Antibody Fv variants against regulatory protein RecX

The starting design was an antibody Fv modelled against regulatory protein RecX, on a mostly helical surface rich in arginine and lysine. Every structure and binding outcome here is a computational prediction, and none came from an assay.

Target sequence: MADEVLSRFEEVGLINDSAFADAWVESRHHGRGLARRALARELRTKGVDSALIDEAVAQLDSEQEEATARELVARKLRSTRGLDRDKRLRRLAGMLARKGYPEGMALRVVRQALEGEDTEGLEDEGY

Starting design: VH: QVQLVQSGAEVKKPGSSVKVSCKASGYIFKLYETNWVRQAPGQGLEWMGRVWAYFDSIDYAEKFKKRVTITADKSTSTAYMELSSLRSEDTAVYYCARDDDDGEVPAYWGQGTLVTVSS VL: EIVLTQSPDFQSVTPKEKVTITCSANSALKTIYWYQQKPDQSPKLWVHGNSKLESGVPSRFSGSGSGTDFTLTINSLEAEDAATYYCHHVDDNTDTFGGGTKVEIK

Numbering runs sequentially along each chain, rather than by an antibody scheme. VH made most of the contacts. In CDR-H1, I28 lay against target R41, L31 against target A97 and R98, and Y32 against target R98. The CDR-H2 aromatics W52, Y54 and F55 covered the target's R90, A93, G94, A97 and E103, while VH D59 formed a salt bridge with target K87. In CDR-H3, D101 and D102 made backbone hydrogen bonds to target R98, and E104 paired with target K76. VL D92 sat at the target loop holding L83 and D84. This was the first working design, and each variant was built on and compared with the working design of the time.

Variant 1. The edit W to D at VH position 52 was predicted to impair binding severely. The tryptophan had packed against target R90 and G94, and with aspartate the Fv could not be placed reliably. Glycine leaves a helix surface open for a broad ring to cover, and a small carboxylate probably could not fill that role, even beside an arginine. The edit was dropped.

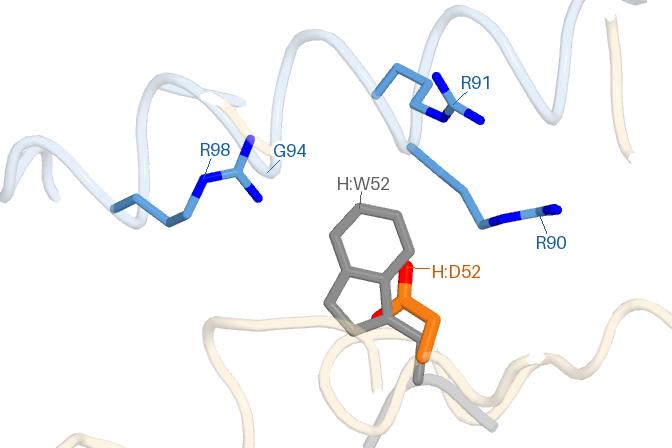
W to D at VH position 52 near target R90, R91, G94 and R98, with the old side chain gray, the new one orange and target residues blue. Only one of the repeated predictions is pictured each time, with dashes for its possible hydrogen bonds; only those that persist from model to model count as bonds in the text.

Variant 2. Combining I to W at VH position 28 with D to F at VL position 92 gave a large predicted loss. VH I28 had rested on target R41. VL D92 had packed against target L83 and made a backbone hydrogen bond to K87, close to the like charge of D84. The variant's placement was too uncertain to read new contacts from. Either ring may have been too bulky, and neither edit was kept.

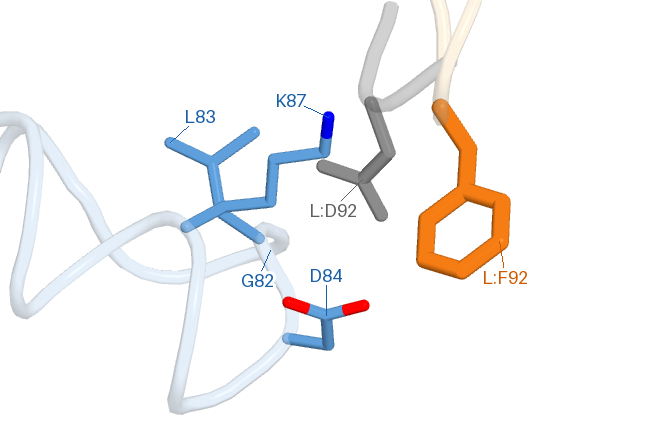
D to F at VL position 92 near target G82, L83, D84 and K87, with the variant laid onto the earlier design's pose.

Variant 3. Two VL edits, K to Q at position 30 and D to S at position 92, were together predicted to improve binding. Position 30 in CDR-L1 had no lasting target contact with either residue. In CDR-L3, S92 only grazed target L83, D84 and K87, but it no longer put a negative charge beside D84. Relief of that repulsion was a plausible cause, though the edits were not tested apart. Both entered the working design.

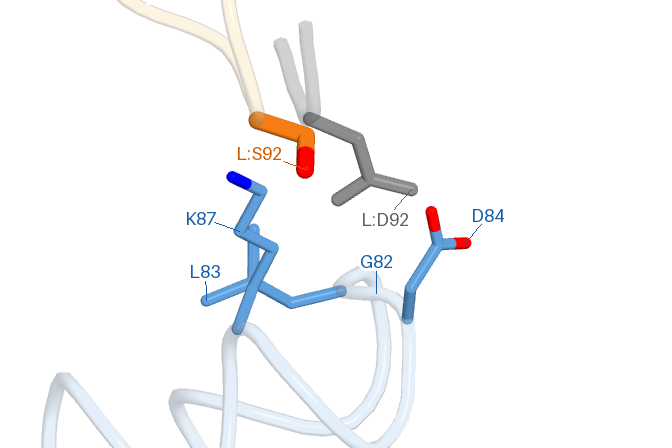
D to S at VL position 92 beside target G82, L83, D84 and K87.

Variant 4. Changing Y to N at VH position 32 was predicted to destabilize the complex greatly. The tyrosine had lain against target R98, and no dependable model of the complex emerged without it. An aromatic face suits the long chain and flat charged tip of arginine, and asparagine likely offered too little surface. Y32 stayed.

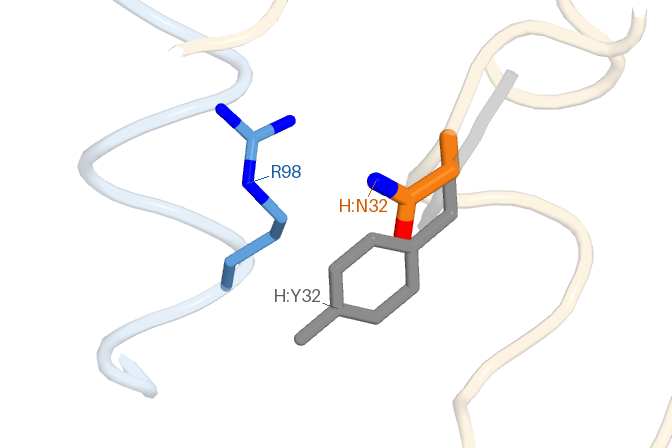
Y to N at VH position 32 next to target R98.

Variant 5. The edit F to R at VH position 55 was predicted to be harmful. Phenylalanine had covered target R90, A93 and G94. Arginine instead formed a salt bridge with target E103 and touched L107, while VH S57 lost its hydrogen bond to target R90. The new charge pair apparently did not repay the lost packing on the helix, and the working design kept F55.

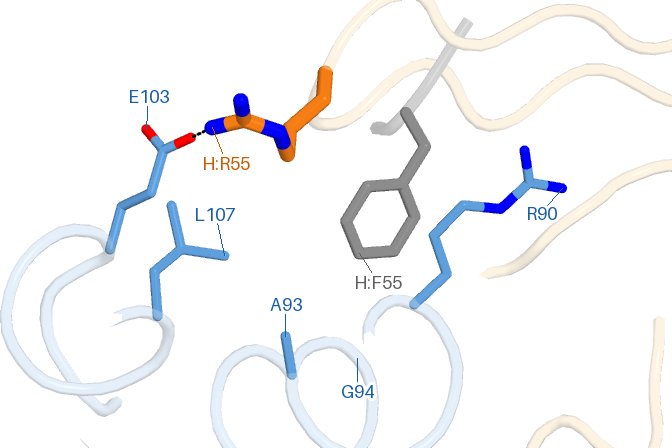
F to R at VH position 55 among target R90, A93, G94, E103 and L107.

Variant 6. With S to G at VH position 57, the result was a predicted loss. The CDR-H2 serine had both packed against target R90 and hydrogen bonded to it, whereas glycine hardly reached it. VL S92 picked up contact with target L83, but a side chain facing R90 seemed to matter more. Glycine may also have loosened the loop. It was not adopted.

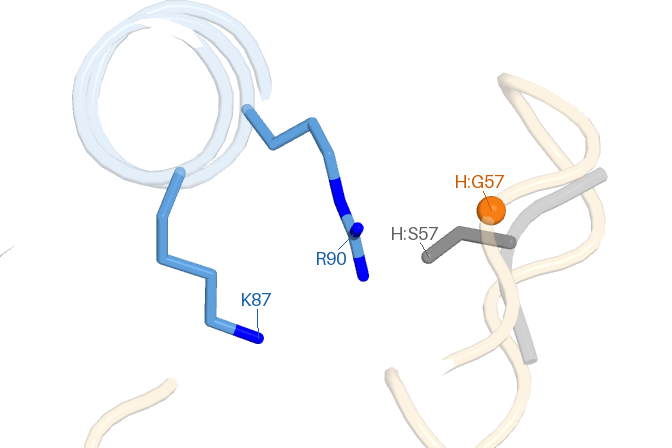
S to G at VH position 57 near target K87 and R90.

Variant 7. Pairing F to W at VH position 55 with S to G at VH position 57 was predicted to be very harmful. Both original residues had touched target R90, with F55 also covering A93 and G94, and the variant had no trustworthy binding position. Glycine alone had cost less, which suggested that the larger ring added to the damage, at least in this combination. Both edits were discarded.

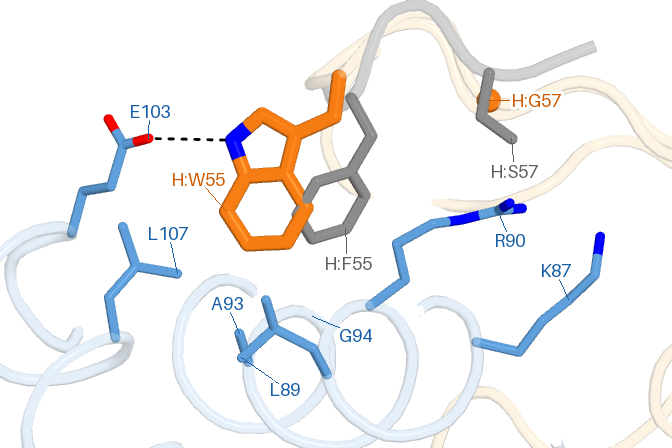
F to W at VH position 55 and S to G at VH position 57, with target K87, L89, R90, A93, G94, E103 and L107.

Variant 8. The edits S to R at VH position 57 and E to D at VH position 104 were jointly predicted to be harmless, with no clear gain. VH R57 still packed against target R90 and added a salt bridge to D86, but traded the serine's hydrogen bond for a like charge near R90. VH D104 kept the bridge to target K76 and added one to R91. Attraction and repulsion may have cancelled. The working design was unchanged.

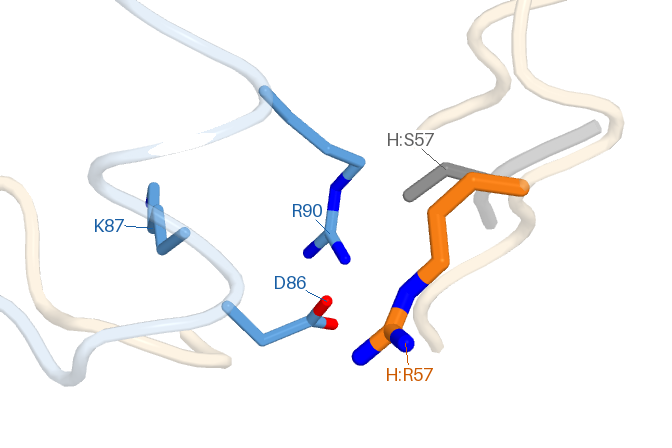
S to R at VH position 57 near target D86, K87 and R90.

Variant 9. Replacing W with N at VH position 52 was predicted to impair binding. Asparagine only brushed target R90 and gave up the packing on G94. New contacts from VH F55 to target L107 and from VH D102 to target K76 did not make up for it. The loss was milder than with aspartate, but both results pointed to a need for the large ring, which was retained.

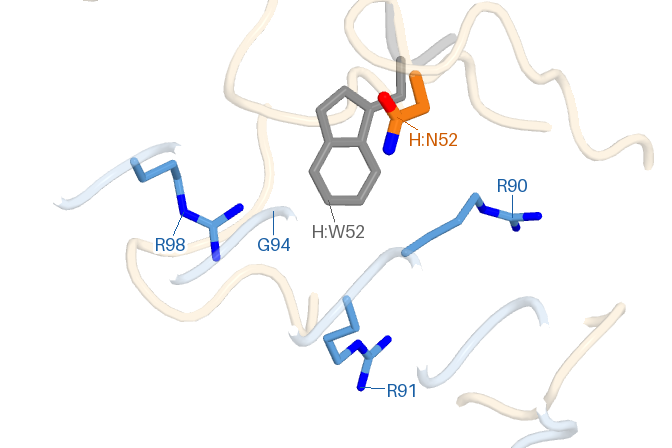
W to N at VH position 52 facing target R90, R91, G94 and R98.

Variant 10. Together, I to L at VH position 28 and D to E at VH position 101 left predicted binding about the same. Leucine packed against target R41 as isoleucine had. VH E101 made a backbone hydrogen bond to target R98, which D101 scarcely touched in the working design. Both edits preserved the side chain's character, which may explain the tolerance. Neither was carried forward.

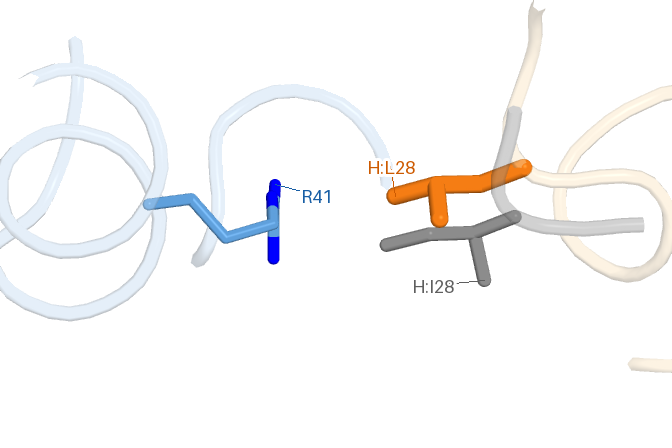
I to L at VH position 28 against target R41.

Variant 11. The edit N to K at VL position 93 was predicted to stabilize the complex. Asparagine had made no consistent target contact, while the longer, positive lysine formed a salt bridge with target D84. CDR-L3 now answered that acidic loop residue with an opposite charge, the likely source of the gain. K93 joined the working design.

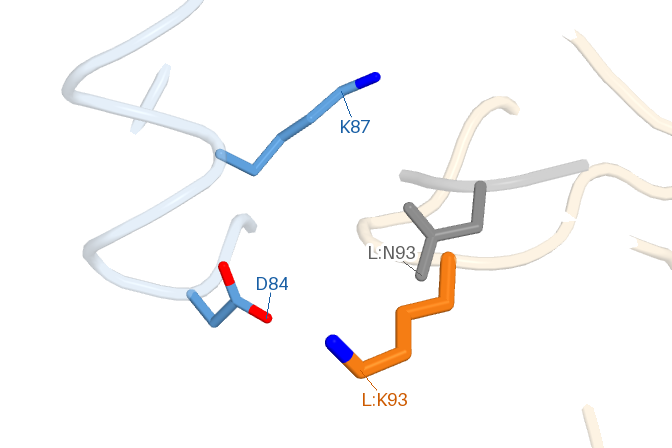
N to K at VL position 93 near target D84 and K87.

Variant 12. Changing F to I at VH position 55 brought a large predicted loss. Isoleucine touched target L107 in place of R90, A93 and G94. VH E33 gained a salt bridge to target R90 and VH W52 reached A93, but the positive VH R50 also came close to R90. VH S57 lost its packing on R90, and VL S92 lost a hydrogen bond to the backbone of target D84. Hydrophobicity alone seemed insufficient without the flat phenyl ring, so F55 remained.

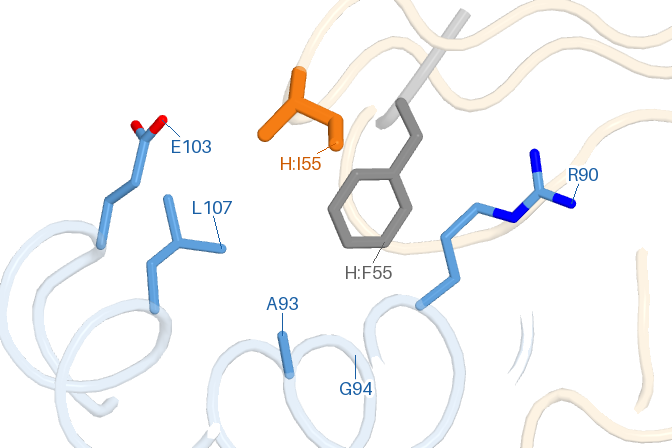
F to I at VH position 55 among target R90, A93, G94, E103 and L107.

Variant 13. The edit S to N at VH position 57 was predicted to be helpful. Both residues packed against target R90, so the local contact did not explain the gain. Elsewhere, backbone hydrogen bonds appeared from VH E104 to target R91 and from VL D91 to target K87, while VH E33 lost a salt bridge to K87. The Fv may have settled slightly differently. N57 was taken into the working design.

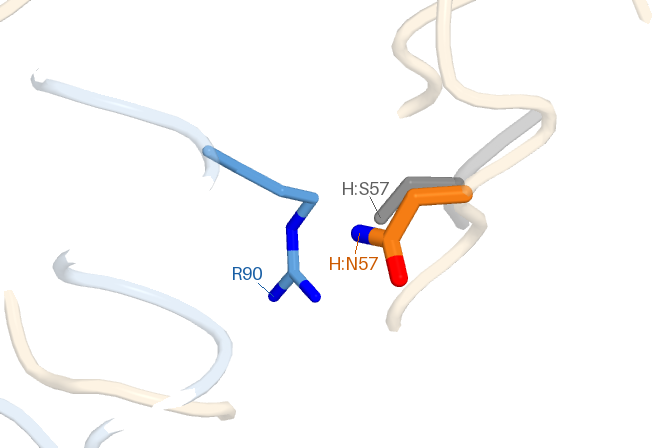
S to N at VH position 57 beside target R90.

Variant 14. Two VL edits, S to Y at position 92 and K to H at position 93, were predicted to impair binding sharply. Serine had packed against target D84 and hydrogen bonded to its backbone. Tyrosine packed against D84 and K87 without that bond. Histidine, shorter than lysine and mostly uncharged, lost the salt bridge to D84 and held no other contact. Either loss could have contributed, and neither edit was kept.

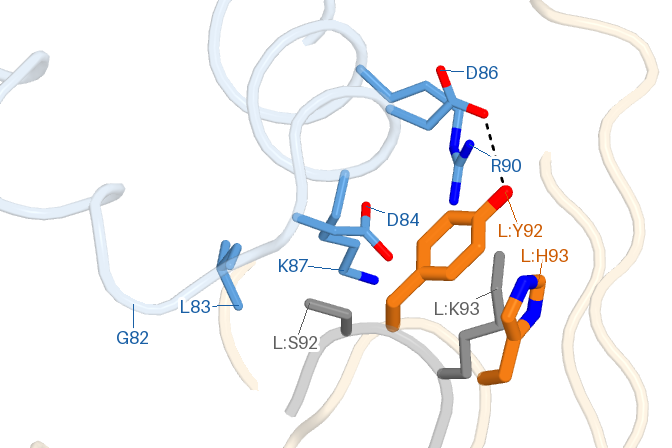
S to Y at VL position 92 and K to H at VL position 93, with target G82, L83, D84, D86, K87 and R90.

The best design overall was variant 13, which carried N57 in VH and Q30, S92 and K93 in VL. It was predicted to bind far better than the starting design, and its interface was modelled with confidence.

Final design: VH: QVQLVQSGAEVKKPGSSVKVSCKASGYIFKLYETNWVRQAPGQGLEWMGRVWAYFDNIDYAEKFKKRVTITADKSTSTAYMELSSLRSEDTAVYYCARDDDDGEVPAYWGQGTLVTVSS VL: EIVLTQSPDFQSVTPKEKVTITCSANSALQTIYWYQQKPDQSPKLWVHGNSKLESGVPSRFSGSGSGTDFTLTINSLEAEDAATYYCHHVDSKTDTFGGGTKVEIK

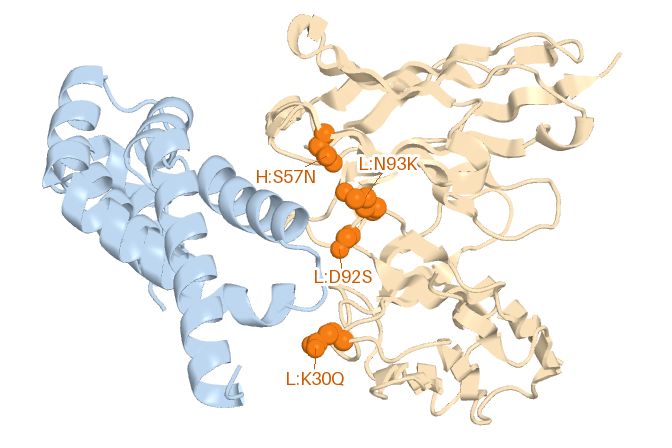
The whole final complex, with the target pale blue, the binder pale orange and side chains that differ from the start as orange spheres.

Against this target, the predictions favored aromatic cover for the helix running from R90 to R98: VH W52 and F55 over target R90 and G94, and VH Y32 against target R98. Small polar residues at VH 32 or 52 were disfavored, as were arginine and isoleucine at VH 55. At VH 57, beside target R90, neutral polar asparagine did best and glycine worse than serine. Conservative edits at VH 28 and 101 were tolerated, and VH 104 paired with target K76 as either acid.

At the target's D84 loop, the predictions favored lysine at VL 93 and a small, uncharged hydrogen-bonding residue at VL 92. Both variants with a ring at VL 92 fared badly, though each carried another edit. Across the site, new salt bridges were a poor trade for aromatic packing on the helix.